Designing a minibinder for the signal recognition particle 19 kDa protein

The target, the signal recognition particle 19 kDa protein from Methanobacteriaceae: MNLIIWPTYLDSRKSRSEGRRVPLEYAVESPTASEILRAARKLQLEASMESDRAYPPSWWESSGRVVVEYNGKKSELLPKIARLVRSSRKR

The starting binder, 92 residues long: GLSEEERKARALERLKKAYKREMVKVMDKIDDGEIDSEDVAEFYEELEEAQKKGVAAAFRVMMKFAKKNGIFSKSEMKKAKREYDKHVKKMQ

Predicted structure:
């Protein structure tokens, strides 16, 4: 099953009504599709990036997106991705 | 106070905020997989064309799709239309 992950889902600068899908404690400031792709691959997931896609609710902001092959729930995957993005920045 | 340019810019920002809030709800319903995939594809094509014209056009395409597919309740449709009308009027 292919899940779409928009960077907005993990963005601490966004409210839930703006598309954030993780609690602020997991969120990351201005995450990129590149960071999300790398995090998905660290979880051993098949993933690809589509850099020319824009999140439809805020398409003027252009973000790209990540497509992840995953057989579980998106709500369980997103916090794991967010944690790994945070971890990669602390290096 | 505000110049005409500043007033229109504020109205545009408020329209964008309202659109974003409502469109996130539409995206959630699309993600649920309960809407016919051909209707979703047609919607994205219409939305892409509307985006070239601006957020007011995109808002109208979104509301049409939400009404057609029962995504918004009657009260939600009324609220979305009221937000649209309020901010578009100020942009003029």
């Amino acid at each position: 099953m292919n899940l779409i992950i928009w960077p907005t889902y993990l963005d601490s600068r966004k409210s839930r009504s703006e598309g954030r899908r993780v609690p602020l404690e997991y969120a990351v400031e201005s995450p990129t599709a590149s960071e999300i792709l790398r995090a998905a691959r660290k979880l051993q997931l098949e993933a690809s990036m589509e850099s020319d896609r824009a999140y439809p609710p805020s398409w003027w902001e252009s973000s790209g997106r990540v497509v992840v092959e995953y057989n579980g729930k998106k709500s369980e995957l997103l916090p794991k991705i967010a944690r790994l993005v945070r971890s990669s920045r602390k290096r | 106070g505000l110049s005409e340019e500043e007033r229109k810019a504020r109205a545009l920002e408020r329209l964008k905020k309202a659109y974003k809030r409502e469109m996130v709800k539409v995206m959630d319903k699309i993600d649920d997989g309960e809407i016919d995939s051909e209707d979703v594809a047609e919607f994205y094509e219409e939305l892409e064309e509307a985006q070239k014209k601006g957020v007011a056009a995109a808002f109208r395409v979104m509301m049409k799709f939400a009404k057609k597919n029962g995504i918004f309740s009657k009260s939600e449709m009324k609220k979305a239309k009221r937000e649209y009308d309020k901010h578009v009027k100020k942009m003029q």

The site centres on a target loop carrying Tyr55, Pro56, Pro57, Trp59 and Trp60, flanked by polar residues such as Tyr9, Glu18, Arg21 and Lys74. The binder lays its first helix across this surface, while its second and third reach Trp59. Every structure and outcome here is a computational prediction, with no assay behind it. Each step is compared with the working design, the best so far.

1. Problem: What happens when binder Arg21 goes to Glu and Gln51 to Asn? Solution: The pair ranks worse. Glu21 settles against target Ser17, and Asn51 still meets target Trp59. Binder Tyr19 loses its hydrogen bond to the target's Pro56 backbone, and binder Asp31 its salt bridge to target Arg21. Either substitution could be responsible.

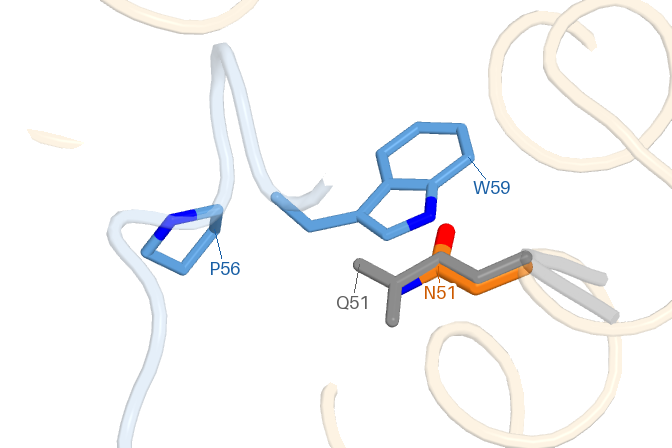
Gln51 to Asn beside target Pro56 and Trp59, with the old side chain gray, the new one orange and target residues blue. Each close-up shows one of several predicted models, with close polar atoms joined by dashes; the text follows the consensus of the predictions, so the two can differ.

2. Problem: How does the binder fare with Asp28 to Glu and Glu38 to Lys? Solution: It ranks better and becomes the working design. Position 28 trades a salt bridge with target Arg21 for a glancing touch, and position 38 has no lasting target contact either way. Binder Tyr44 now rests on target Pro56, which may help, though neither substitution can be credited alone.

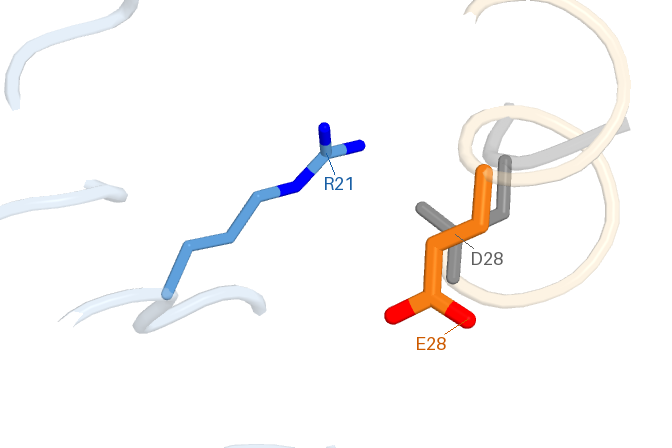
Asp28 to Glu beside target Arg21.

3. Problem: What about Lys20 to Glu with Val24 to His, in the binder's first helix? Solution: The result ranks far worse, and no reliable bound arrangement emerges. Lys20 had a salt bridge to target Glu18, and Val24 nestled against target Glu18, Gly19 and Pro57. Charge repulsion and crowding are both plausible causes.

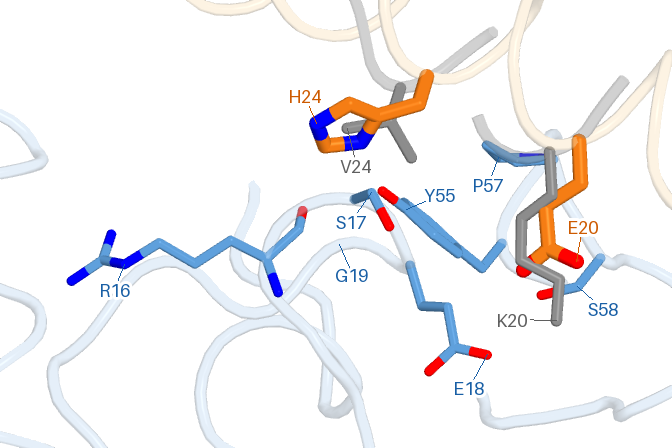
Val24 to His and Lys20 to Glu near target Glu18, Gly19 and Pro57.

4. Problem: What does binder Tyr19 to Ile do? Solution: It ranks far worse. Tyrosine hydrogen-bonds to the target's Pro56 backbone and lies against Pro57, Trp59 and Trp60; isoleucine keeps only Trp59. New contacts elsewhere, including a salt bridge from binder Glu45 to target Arg53, apparently cannot replace the broad ring.

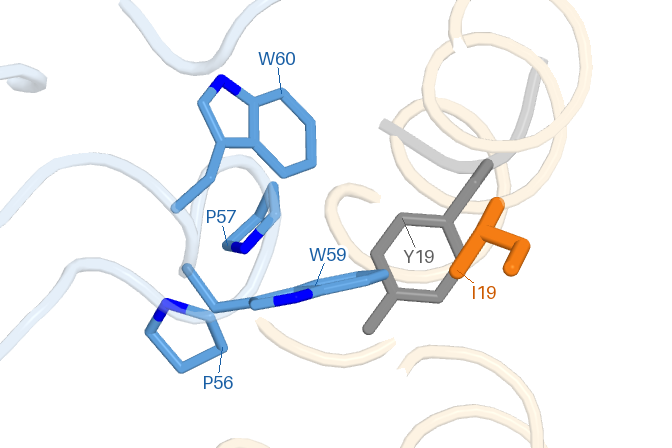
Tyr19 to Ile among target Pro56, Pro57, Trp59 and Trp60.

5. Problem: And Gln51 to Val, in the binder's second helix? Solution: Valine ranks worse. It still touches target Trp59, but binder Met27 leaves target Tyr55, binder Tyr44 leaves Pro56, and binder Glu48 loses a salt bridge to target Arg53. The cost may lie in these surrounding contacts.

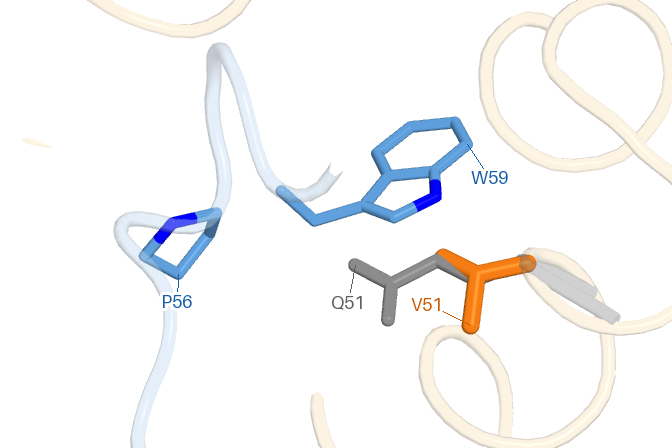
Gln51 to Val beside target Pro56 and Trp59.

6. Problem: What follows from reversing a charge, with binder Glu28 to Arg? Solution: The ranking hardly moves, so Glu28 stays. Arginine puts a positive charge near target Arg21, which glutamate only grazed, and binder Val24 picks up target Ser17. Any repulsion seems to matter little.

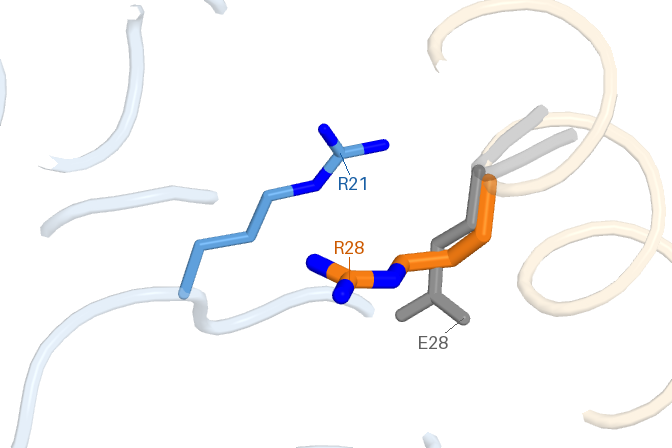
Glu28 to Arg beside target Arg21.

7. Problem: How does an aromatic ring do, with binder Gln51 to Tyr? Solution: This design ranks worse. Tyrosine meets target Trp59 as glutamine did. Binder Tyr19 and Leu47 gain packing on target Pro56, while binder Lys20 loses Ser58. These shifts offer no clear explanation.

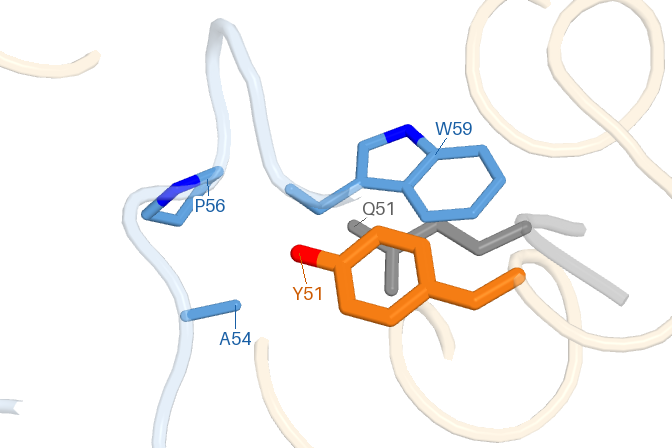
Gln51 to Tyr beside target Ala54, Pro56 and Trp59.

8. Problem: What comes of binder Tyr19 to Phe with Val55 to Pro? Solution: Together they rank far worse. Phe19 keeps target Pro57 and Trp59 but loses Trp60 and the backbone hydrogen bond, and binder Tyr44 leaves Pro56. Pro55 still touches Trp59, yet proline lacks a backbone NH and could disturb the third helix. This step cannot separate the two effects.

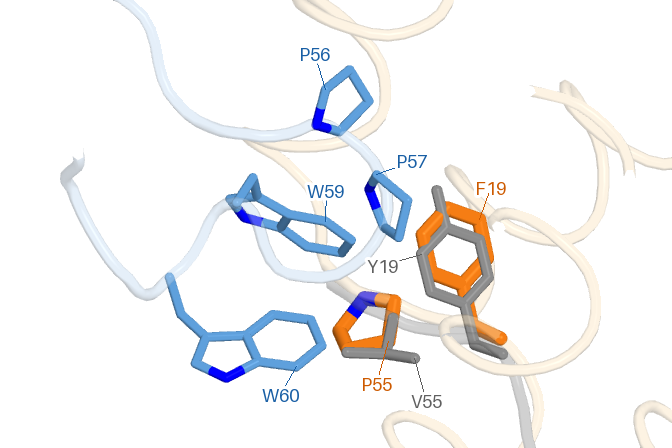
Tyr19 to Phe and Val55 to Pro with target Pro56, Pro57, Trp59 and Trp60.

9. Problem: What does a larger ring bring, with binder Tyr19 to Trp? Solution: Tryptophan ranks worse. It covers the same target residues, but its hydrogen bond goes to the backbone of Pro57 instead of Pro56. Binder Lys20 shifts its packing from target Glu18 and Ser58 to Trp60, suggesting that the extra bulk displaces a neighbor.

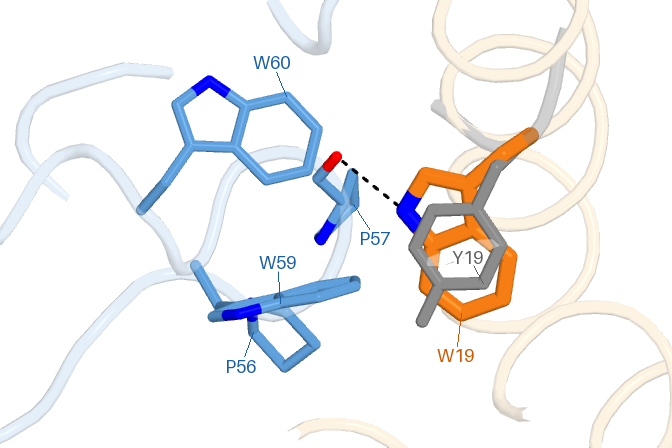
Tyr19 to Trp among target Pro56, Pro57, Trp59 and Trp60.

10. Problem: What if the charge is removed, with binder Glu28 to Met? Solution: The two rank about level, and Glu28 remains. Methionine also just brushes target Arg21, while the binder's own Arg21 gains target Ser17. With acidic, basic and nonpolar residues performing alike, position 28 looks peripheral.

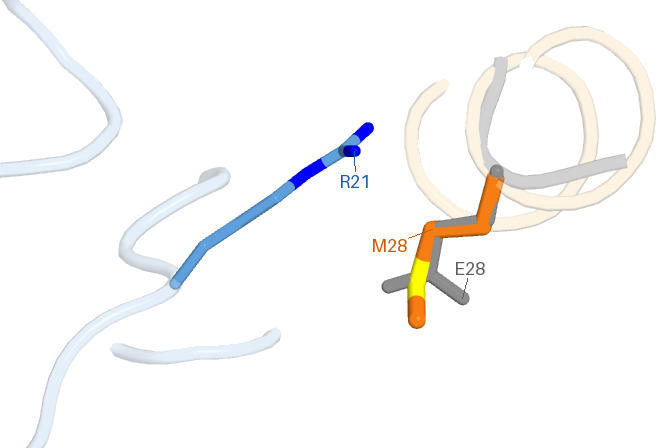
Glu28 to Met beside target Arg21.

11. Problem: Where does binder Gln51 to Arg land? Solution: It ranks worse. Contact with target Trp59 survives, but as with valine, binder Met27, Tyr44 and Glu48 lose their links to target Tyr55, Pro56 and Arg53, respectively. Simply reaching Trp59 appears insufficient.

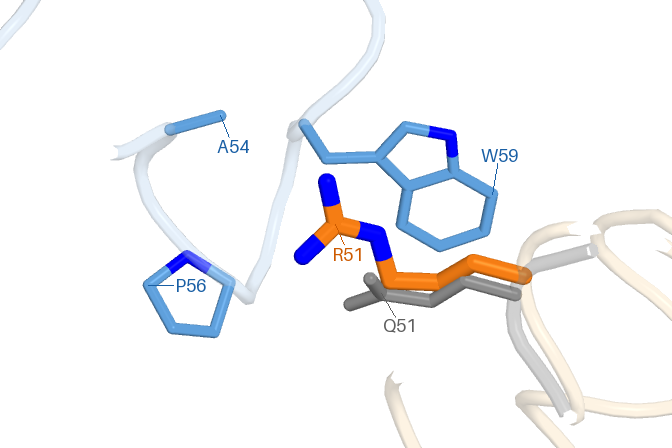
Gln51 to Arg beside target Ala54, Pro56 and Trp59.

12. Problem: What is the effect of binder Lys20 to Thr? Solution: Threonine ranks better and joins the working design. It gives up the salt bridge to target Glu18 and the touch on Ser58, but still lies against Glu18 and Pro57. It also hydrogen-bonds to the Pro57 backbone and removes a positive charge near target Lys14. Those benefits probably outweigh the losses, which include binder Asp31's hydrogen bond to target Tyr9.

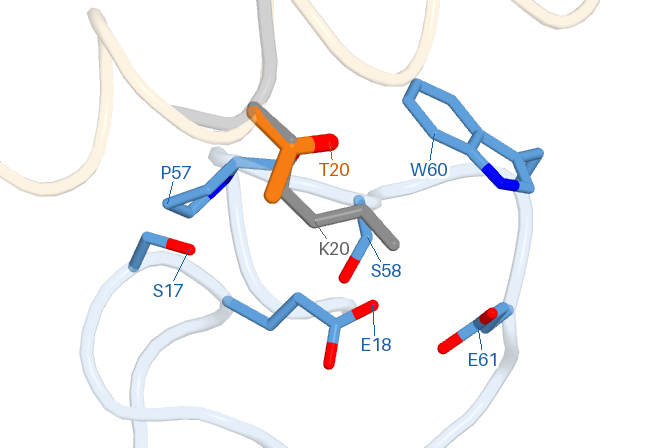
Lys20 to Thr near target Glu18, Pro57 and Ser58.

13. Problem: How do binder Met27 to Phe and Gln51 to Tyr work together? Solution: The combination ranks worse. Phe27 adds target Trp6 to methionine's partners, Tyr55, Pro56 and Pro57, and Tyr51 stays on Trp59. Binder Asp31 and Asp32 gain polar contacts, while binder Tyr44 loses Pro56. Tyr51 already ranked worse alone, so the effect of Phe27 is uncertain.

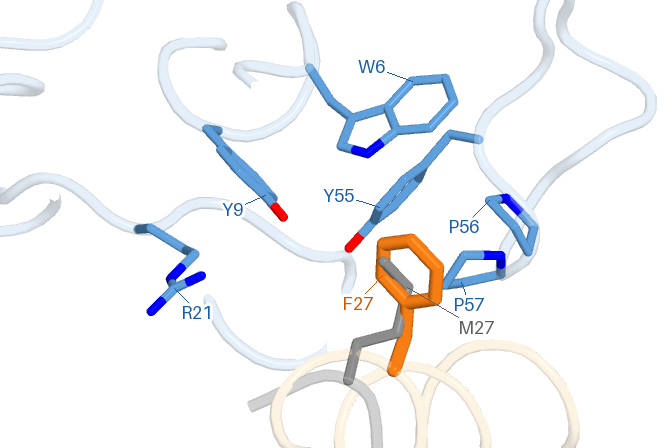
Met27 to Phe with target Trp6, Tyr55, Pro56 and Pro57.

14. Problem: What about binder Val24 to Leu with Leu47 to Phe? Solution: This pair ranks far worse. Leu24 exchanges target Gly19 for Tyr55, and Phe47 presses on target Pro56 and Trp59, where leucine only skimmed Pro56. Binder Thr20 loses target Glu18. Added bulk at either position may unseat the helices.

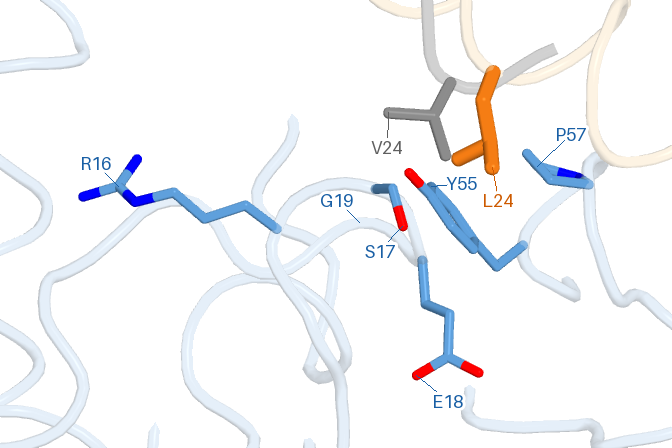
Val24 to Leu near target Glu18, Gly19, Tyr55 and Pro57.

15. Problem: What does binder Tyr19 to Phe do alone? Solution: The ranking is essentially unchanged, and Tyr19 is retained. The hydrogen bond to target Pro56 disappears, but the ring still covers Pro57, Trp59 and Trp60, so packing seems to matter more than the hydroxyl. That casts suspicion on the proline in step 8, although that design also had Lys20.

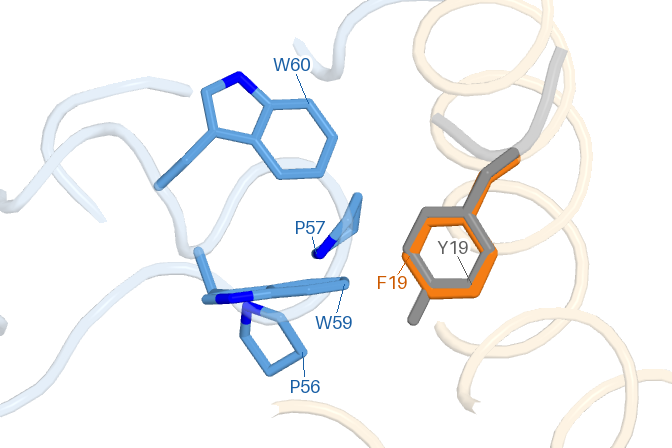
Tyr19 to Phe among target Pro56, Pro57, Trp59 and Trp60.

16. Problem: How do binder Tyr19 to His and Thr20 to Gln fare? Solution: They rank worse. His19 loses target Trp60 and the Pro56 hydrogen bond. Gln20 bonds to the backbone of target Glu18 instead of Pro57 and adds Ser58, while binder Tyr44 leaves Pro56. Either the smaller ring or the relocated bond could account for the drop.

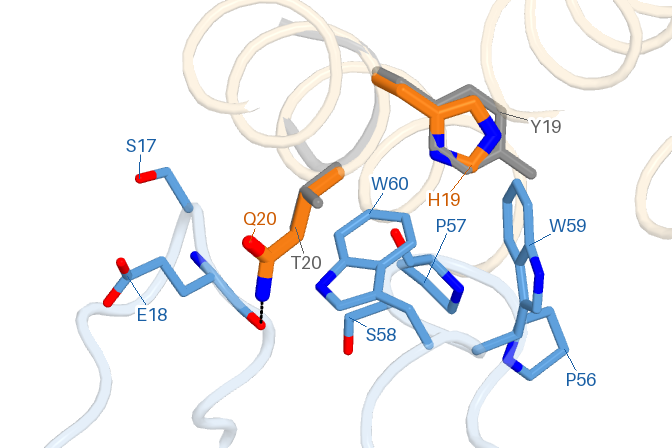
Thr20 to Gln and Tyr19 to His near target Glu18, Pro56, Pro57, Trp59 and Trp60.

17. Problem: What changes with binder Lys16 to Arg? Solution: It ranks about the same, so Lys16 stays. Both long, positive side chains lie against target Trp60 and presumably serve equally well.

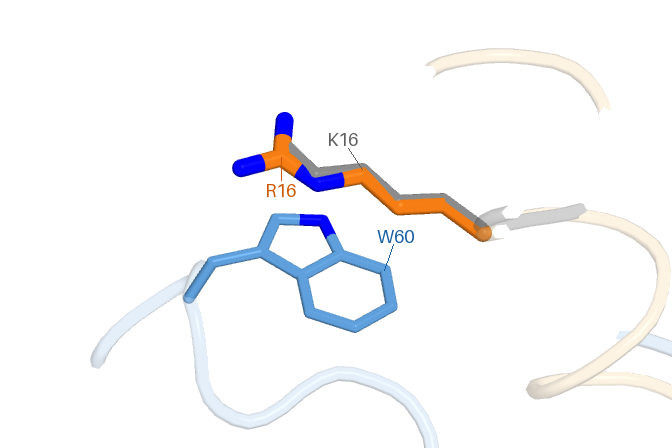
Lys16 to Arg beside target Trp60.

18. Problem: What results from binder Tyr19 to Phe with Met27 to Trp? Solution: The design ranks worse. Phe19 keeps its packing without the hydrogen bond. Trp27 adds target Trp6 and a hydrogen bond to target Tyr9, but binder Tyr44 loses Pro56. Since Phe19 alone was neutral, the bulky tryptophan is the likely cause.

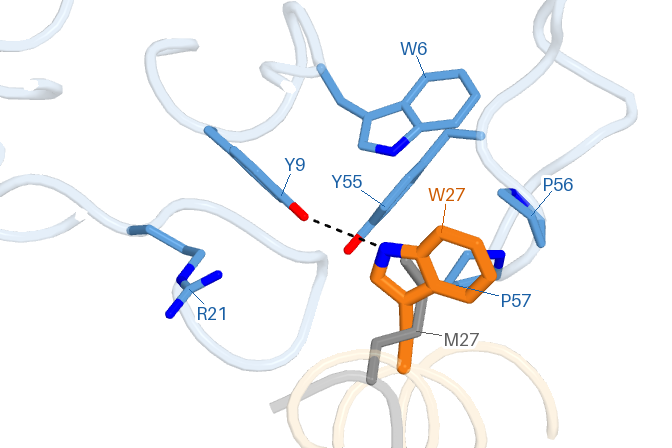
Met27 to Trp with target Trp6, Tyr9, Tyr55, Pro56 and Pro57.

The best design comes from step 12 and carries Lys20 to Thr, Asp28 to Glu and Glu38 to Lys. It ranks far better than the start, and its interface is predicted with confidence.

Final sequence: GLSEEERKARALERLKKAYTREMVKVMEKIDDGEIDSKDVAEFYEELEEAQKKGVAAAFRVMMKFAKKNGIFSKSEMKKAKREYDKHVKKMQ

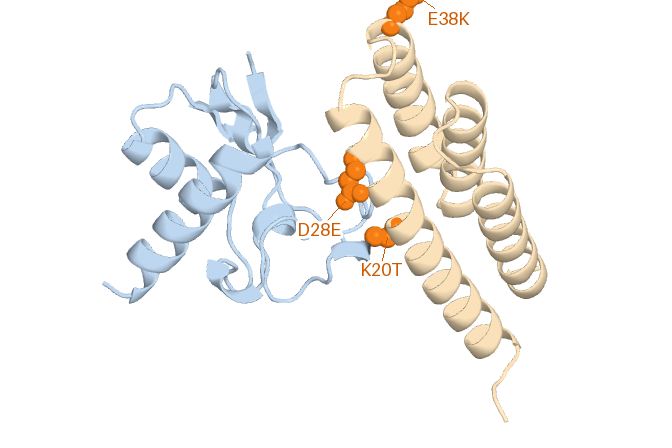
The final complex, with the target pale blue, the binder pale orange and side chains that differ from the start as orange spheres.

The predictions favor a binder that fits closely around target Pro56, Pro57, Trp59 and Trp60. Binder position 19 does best with a tyrosine or phenylalanine ring, and position 20 with threonine, small and able to bond to the Pro57 backbone. Binder Met23, Val24, Met27 and Tyr44 supply hydrophobic cover for the prolines, while Gln51, Val55 and Ala58 meet Trp59. Glutamine outranks every alternative tried at 51, for reasons the contacts leave unclear. At the edges, lysine or arginine suits binder position 16, position 28 is tolerant, and Asp31 pairs with target Arg21 and Lys74.

The predictions disfavor isoleucine or tryptophan at binder position 19 and probably a large ring at 27. Evidence from paired substitutions also cautions against glutamate at 20, extra bulk at 24 or 47, and proline at 55. On this surface, preserving the fit appears to count for more than adding contacts.